# Nanobody variants against the UPF0235 protein DCP37_16315

The target is the UPF0235 protein DCP37_16315 from Chloroflexota.

Target sequence: MAELQVRVTPRAKRNAIELDDDGRIRVRVTAVPERGKANAAVVALIAKTLGLSKRSIAVVRGHTSRDKLIAVDGMDRDEVLERLIG

Starting nanobody, numbered sequentially along the chain: EVQLVESGGGLVQPGGSLRLSCAASGFTISSSIISWVRQAPGKGLEWIGRISLTGRTYYNPSLKSLVTISRDNSKNTLYLQMNSLRAEDTATYYCARFLIIYYEDTGPRDYYLQYWGQGTTVTVSS

In silico complex, binder last:
């Protein structure tokens, strides 16, 4: 199980994953931050990008924060990083 | 202030080898995607290769056997080892930091040149 620290930007114009200037993974979602919608959108985007089921992806810390810890089951951390921003 | 400073260029004979250095300041190279590119006189930019966050290296297939990229995180420095140099390798060599964005709706990753150095000139001449 891999864990990833990400910075989430809700209400973005487009869904995107990028490496920011500080070397952090930024996840942009069009979803609003309320009622868990942004968290669901982040999980969906990461799952799609990795080719994994949404069930393999979870927000494990920072549910109400833009700084989130994401768990990925079924892929090691180096492969996750390579697929997201490698 | 973000800076990339290339060094190690110069005149070298055909068949020779050269190691170029790229010293980074204002950011940590192990937290970024850094590429080597070159520009021969009168030509466009040619991508040589990159090193990823995990330390994996990727190369232009046409140059793969001639170059090796490495990184020394303690010195915040990237290297390009070039071997068996030929006249067509005469160029200004740059290290460059790219911003990588994956947009879900368009698919392929986009690479945007963010910062690059002044370059170091390699001349291969007999």
């Amino acid at each position: 199980m891999a864990e990833l620290q990400v910075r989430v930007t809700p209400r973005a114009k487009r869904n995107a994953i990028e490496l920011d200037d500080d070397g952090r993974i930024r996840v942009r979602v069009t979803a609003v931050p309320e009622r868990g919608k942004a968290n669901a959108a982040v999980v969906a985007l990461i799952a799609k990008t990795l080719g994994l089921s949404k069930r393999s992806i979870a927000v494990v810390r920072g549910h109400t924060s833009r700084d989130k810890l994401i768990a990925v089951d079924g892929m090691d951390r180096d492969e996750v990083l390579e697929r997201l921003i490698g | 202030e973000v800076q990339l400073v290339e060094s190690g260029g110069g005149l070298v004979q055909p068949g020779g080898s050269l190691r170029l250095s790229c010293a980074a300041s204002g950011f940590t190279i192990s937290s970024s995607i850094i590429s080597w590119v070159r520009q021969a006189p009168g030509k466009g930019l040619e991508w040589i290769g990159r090193i990823s966050l995990t330390g994996r290296t990727y190369y232009n297939p046409s140059l793969k056997s001639l170059v090796t990229i490495s990184r020394d995180n303690s010195k915040n420095t990237l290297y390009l080892q070039m071997n068996s140099l030929r006249a067509e390798d005469t160029a200004t060599y740059y290290c460059a930091r790219f911003l990588i964005i994956y947009y879900e709706d368009t698919g392929p990753r986009d690479y945007y040149l963010q910062y690059w150095g002044q370059g170091t000139t390699v001349t291969v001449s007999s």

Every structure and every effect on binding described here is predicted by computation, not measured.

## Candidate 1: Y103T+R109W

Y103T+R109W, both in CDR3, comes out far behind the starting template in the prediction. In the template, binder Y103 rests against target R14 and A16, and binder R109 hydrogen-bonds to the backbone of target R83. The candidate cannot be placed reliably on the target, so its contacts are unknown, and neither edit can be blamed alone.

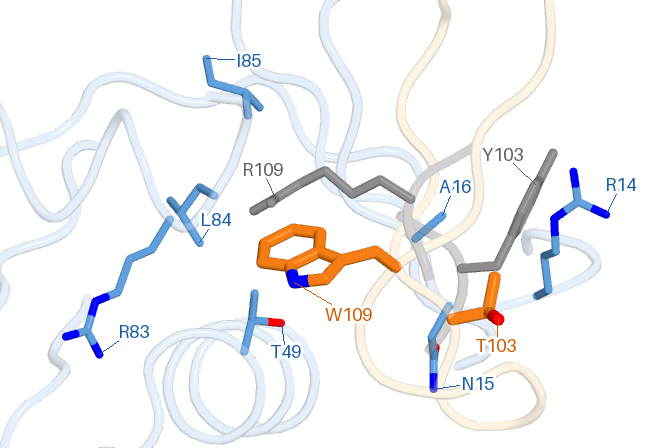
Y103T+R109W near target R14, A16 and R83, with old side chains in gray, new ones in orange and target residues in blue. Here and below, any dashes link polar atoms that lie close in one sampled model; the text follows the consensus of the predictions, so the two can differ.

## Candidate 2: Y103Q

Y103Q in CDR3 is disfavored by the calculation. Glutamine gives up the tyrosine's packing against target R14 and A16 and only grazes target N15. Nearby, binder I100 loses its backbone hydrogen bond with target L19, binder I101 its contact with target E18, and binder D105 its salt bridge to target R14. The broad aromatic ring probably helps seat this whole stretch of the loop.

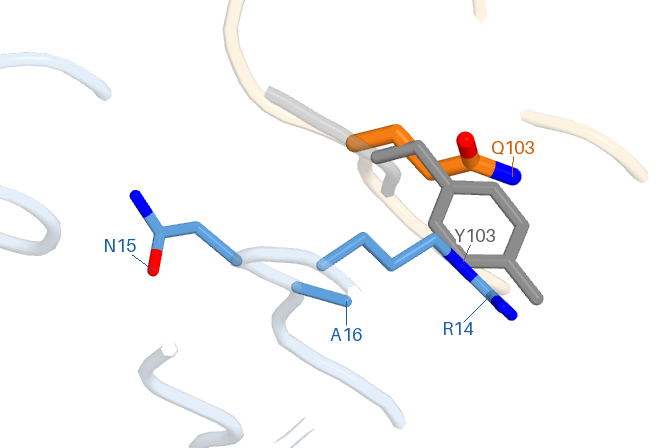
Y103Q beside target R14, N15 and A16.

## Candidate 3: T54V

T54V in CDR2 leaves the modelled interaction about the same. Valine resembles threonine in shape and keeps the packing against target helix residues D78, L81 and E82. It has no hydroxyl, so the hydrogen bond to E82 disappears, apparently at little net cost.

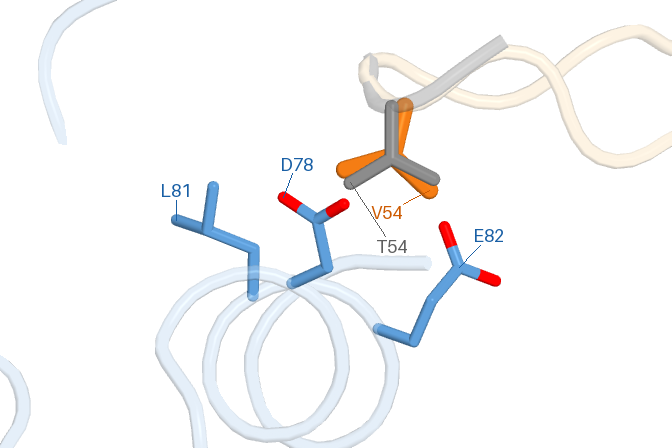
T54V with target D78, L81 and E82.

## Candidate 4: S31Y

With S31Y in CDR1, the prediction is level with the template. Serine only brushes target L19 and G23, and tyrosine adds no more than a glancing contact with target D22. The larger ring seems to find nowhere to settle at this edge of the site.

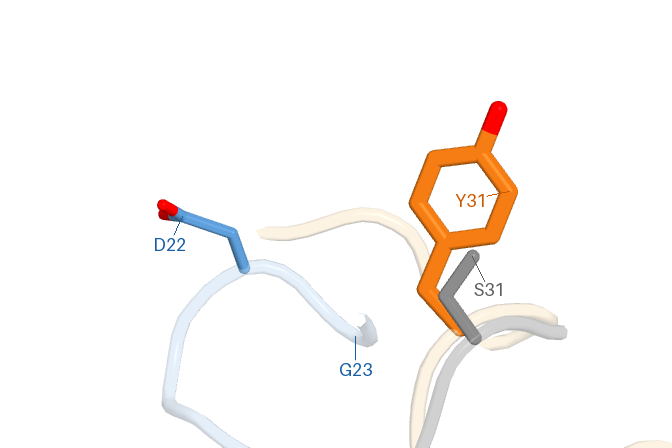
S31Y near target D22 and G23.

## Candidate 5: I100M

I100M in CDR3 comes out ahead in the prediction and becomes the template. The backbone hydrogen bond with target L19 remains, and methionine adds packing against target E18 in the strand and I85 in the helix. Binder S52 also gains contact with target G86. A longer, unbranched side chain plausibly reaches surface that isoleucine cannot.

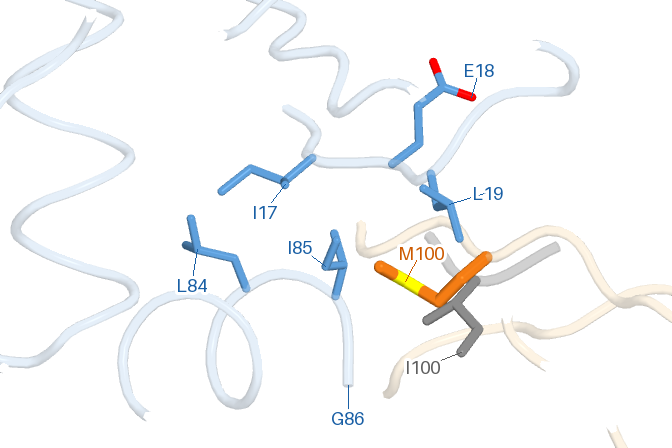
I100M among target I17, E18, L19 and I85.

## Candidate 6: R56A

R56A in CDR2 makes no clear difference to the calculation. Arginine forms a salt bridge with target E79 and lies against target E82, whereas alanine hardly reaches E82. The ion pair may be worth little, as is common where water competes for surface charges. The template keeps R56.

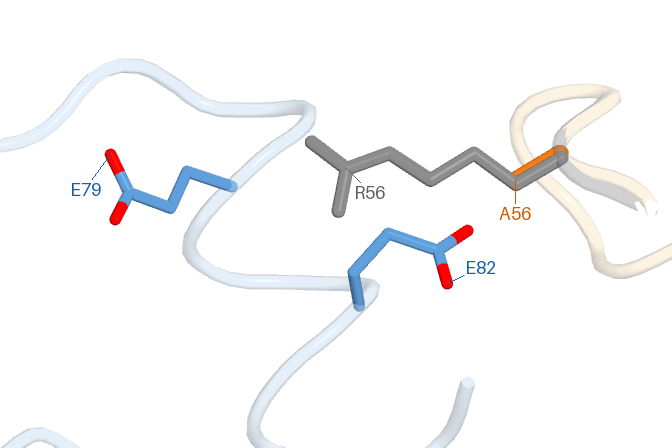
R56A with target E79 and E82.

## Candidate 7: E104D

With E104D in CDR3, the modelled interaction gets much weaker. Aspartate retains the hydrogen bonds with target N15 and the packing against target N15 and L45, but loses both the salt bridge and the packing with target K48. The charge is unchanged, so the likely cause is reach: aspartate is one methylene shorter than glutamate.

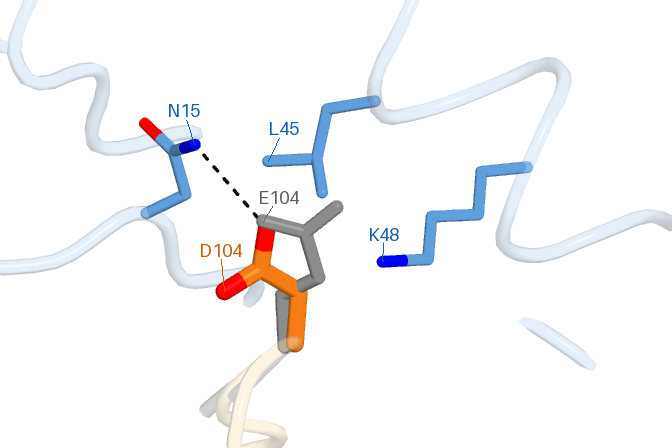
E104D with target N15, L45 and K48.

## Candidate 8: D105T

D105T in CDR3 falls behind the template in the prediction. Aspartate forms a salt bridge with R14 in a target loop, while neutral threonine only skims that arginine. Binder T106 also loses its hydrogen bond to target R14. The negative charge probably holds the arginine where both binder residues can engage it.

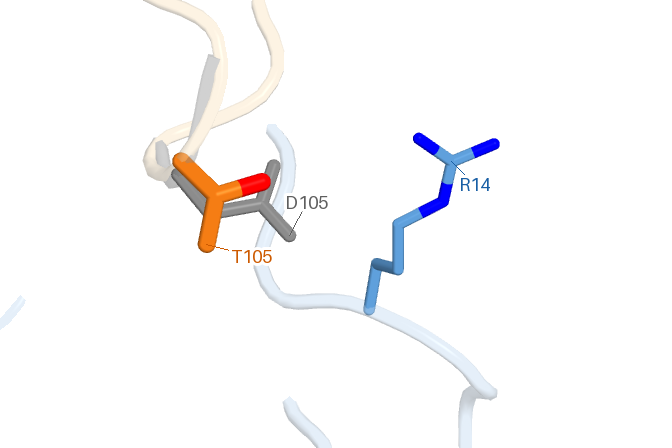
D105T beside target R14.

## Candidate 9: F98V+P108T

F98V+P108T, both in CDR3, is favored by the calculation, and both edits join the template. Neither position has a lasting contact with the target, before or after. Binder R109 trades a hydrogen bond to the backbone of target E82 for one to that of L84, binder M100 loses contact with target E18, and binder T106 loses its bond to target R14. These shifts do not explain the gain. A change in loop shape is possible, and neither edit can be credited alone.

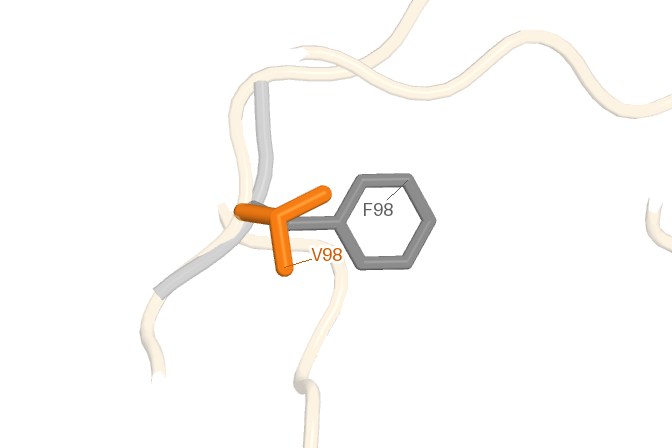
F98V, with no target residue close enough to be drawn.

## Candidate 10: R109V

R109V in CDR3 roughly ties with the template in the prediction. Valine cannot replace the arginine's hydrogen bonds to the backbone of target R83 and L84, and makes no persistent contact of its own. Binder E104 also loses a hydrogen bond to target N15. The arginine appears dispensable in this setting, though the template retains it.

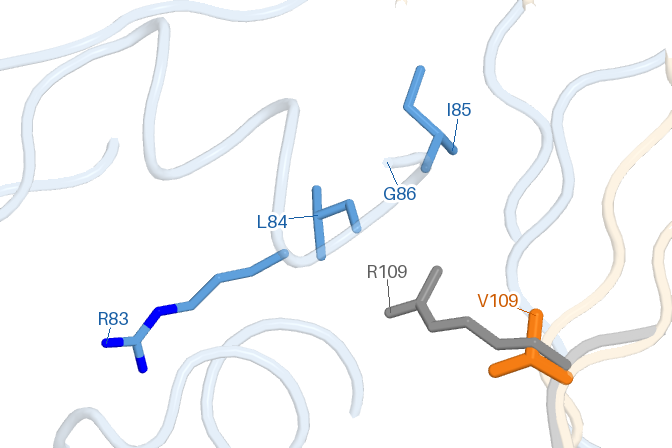
R109V near target R83, L84, I85 and G86.

## Candidate 11: R56N

The calculation is indifferent to R56N in CDR2. In this template the arginine simply leans on target E82, and asparagine keeps that contact while adding a hydrogen bond to it. Together with R56A, this suggests that binder position 56 contributes little, whether polar contacts are added or removed.

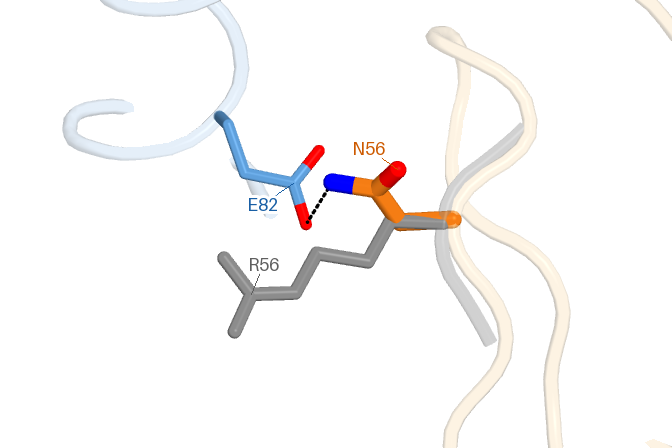
R56N beside target E82.

## Candidate 12: T54L+E104D

T54L+E104D, spanning CDR2 and CDR3, is strongly disfavored by the calculation, and the nanobody shifts on the target. Binder L54 keeps contact with target D78 but loses L81 and the hydrogen bond to E82. Binder D104 lets go of target N15 and L45 and only grazes K48.

Binder M100 loses its backbone bond with target L19 and moves from target I85 to E18. Binder I33 gains contact with target I85, and binder R97 swaps a hydrogen bond to the backbone of target D21 for a salt bridge with that residue. E104D alone already carries a large predicted penalty, so the effect of T54L remains unclear.

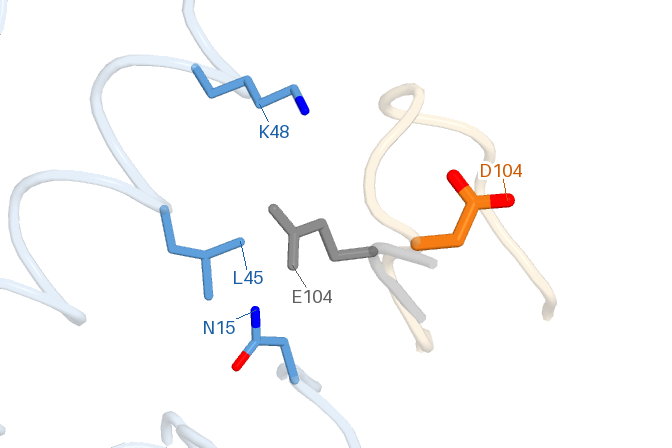
The E104D edit of this pair, with target N15, L45 and K48.

## Candidate 13: L113P

With L113P in CDR3, the modelled interaction gets stronger, and the edit is carried into the template. Neither leucine nor proline engages the target consistently, so the contacts offer no explanation. Proline restricts the backbone and might steady the base of the loop in a shape that suits the target.

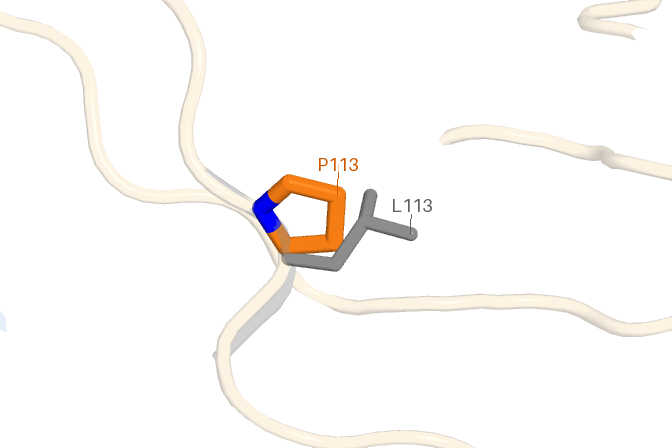
L113P, with no target residue near enough to show.

## Candidate 14: D110R

D110R in CDR3 leaves the prediction essentially unchanged. Neither side chain holds a contact with the target, although binder M100 regains its packing against target E18. Reversing the charge probably matters little because this residue has no partner across the interface.

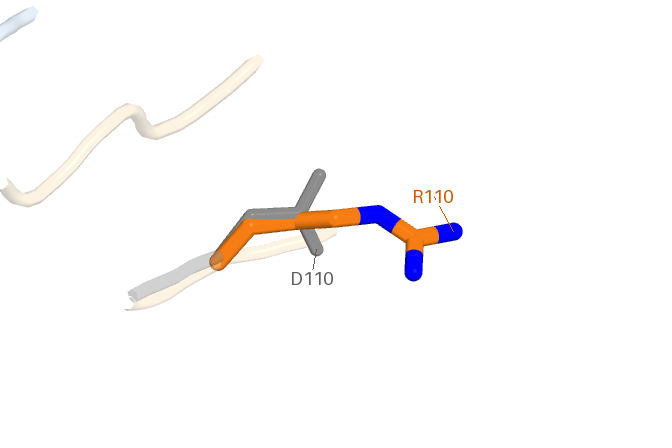
D110R, with no target residue within drawing range.

## Candidate 15: D110R+Y111F

D110R+Y111F, both in CDR3, is neither favored nor disfavored by the calculation. Binder R110 again finds no partner. Without the tyrosine hydroxyl, binder F111 cannot hydrogen-bond to the backbone of target G86 and only brushes I85 and G86. Binder S52 also loses contact with G86, while binder I33 gains packing against target I85 and binder R109 bonds to its backbone. These changes may offset one another.

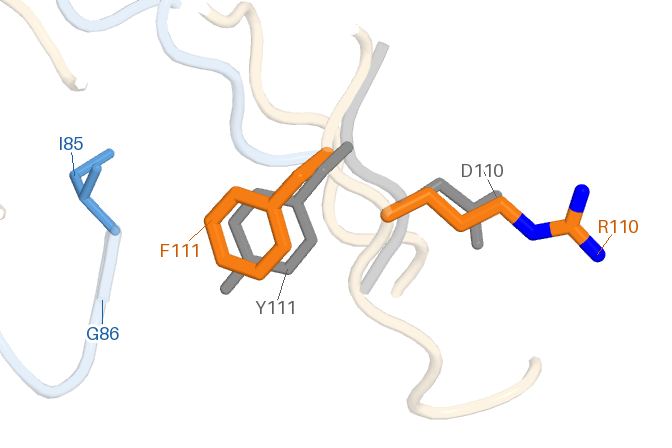
D110R+Y111F with target I85 and G86.

## Candidate 16: Y102M

Y102M in CDR3 comes out even with the template in the prediction. Methionine preserves the backbone hydrogen bond with target I17 and the contact with target T49, and adds packing against I17. This position seems to depend on backbone pairing and some nonpolar bulk, with no need for an aromatic ring.

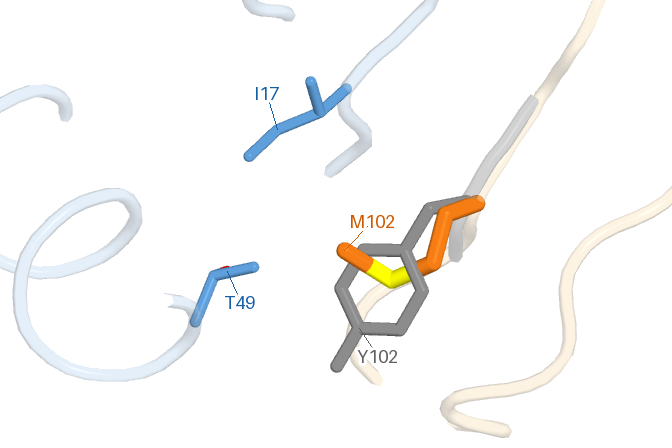
Y102M with target I17 and T49.

## Candidate 17: L99G

After L99G in CDR3, the modelled interaction is about as strong as before. Leucine lies against target D20 and D21, while glycine makes only faint contact with target L19. Binder S52 and Y111 lose their contacts with target G86, but binder M100 meets target E18, and binder R109 and Y111 hydrogen-bond to the backbone of target I85. The rearrangement may make up for the missing side chain.

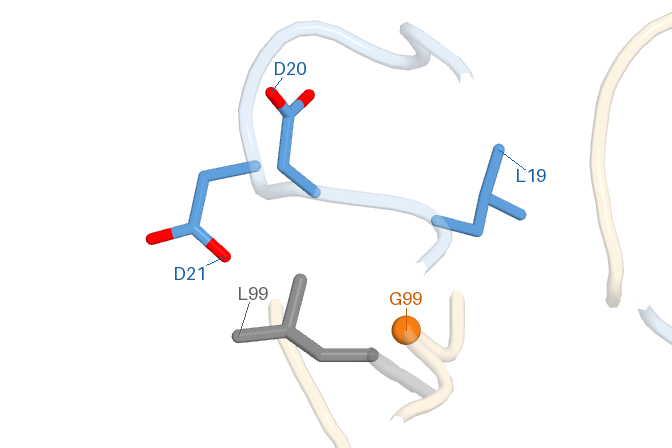
L99G near target L19, D20 and D21.

## Candidate 18: S52R+R109L

S52R+R109L, in CDR2 and CDR3, lands far behind the template in the prediction. Binder S52 hydrogen-bonds to target E82 and sits against target G86. Arginine keeps the G86 contact, bonds to the backbone of both residues and forms a salt bridge with E82. Meanwhile, binder L109 loses the bond to the backbone of target R83, binder T54 loses target D78, and binder L99 loses target D21.

Since R109V is tolerated in an earlier template, crowding by the bulky R52 is a plausible cause, but no candidate isolates it. New polar contacts do not guarantee a better prediction.

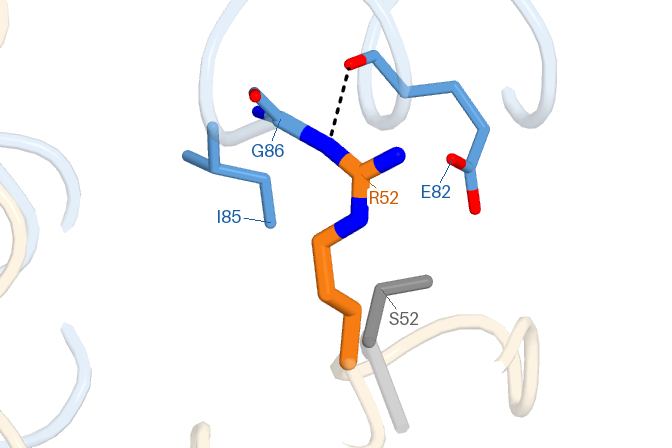
S52R with target E82, I85 and G86.

## The final design: F98V+I100M+P108T+L113P

The best design of the series is candidate 13, which carries F98V+I100M+P108T+L113P. It comes out far ahead of the starting nanobody in the prediction, and its interface is modelled with confidence.

Final sequence: EVQLVESGGGLVQPGGSLRLSCAASGFTISSSIISWVRQAPGKGLEWIGRISLTGRTYYNPSLKSLVTISRDNSKNTLYLQMNSLRAEDTATYYCARVLMIYYEDTGTRDYYPQYWGQGTTVTVSS

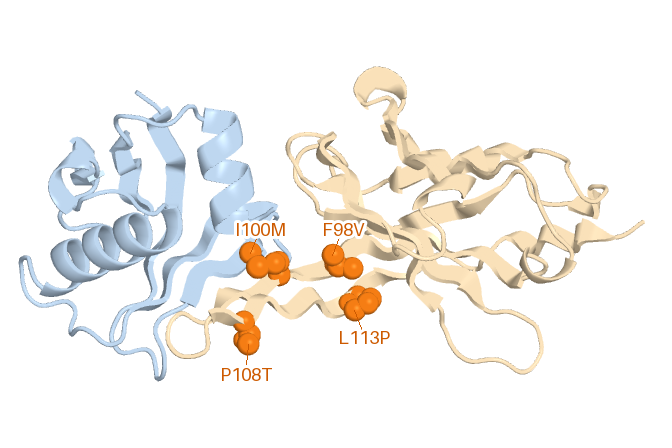
The whole final complex, with the target in pale blue, the binder in pale orange and the side chains that differ from the start as orange spheres.

## What this target wants from a binder

The predictions favor a CDR3 that runs along the target's strand and adjoining loop, with the backbones of binder M100, Y102 and E104 paired to target L19, I17 and N15, respectively. Along this stretch of the binder, they prefer methionine to isoleucine at 100, where it reaches target I85, and tyrosine at 103, against target R14 and A16. They also favor acidic partners for the target's basic residues: a full-length glutamate at 104 for K48 and an aspartate at 105 for R14. Binder position 102 accepts tyrosine or methionine.

Against the target helix bearing D78, L81 and E82, the favored design has compact CDR2 residues at 52 and 54. Binder S52, T54 and Y58 hydrogen-bond to target E82, although valine serves about as well at 54. Away from direct contact, the calculation favors V98 with T108, and proline at 113, possibly through their effect on the binder's loop shape.

The single edits at binder positions 31, 56, 99, 109 and 110 change the prediction little, as does D110R+Y111F. The predictions argue against shortening E104, or replacing Y103 or D105 with the neutral polar residues tried. They also disfavor the pairs that put larger side chains at 52 or 54, though the cost of that bulk alone is untested.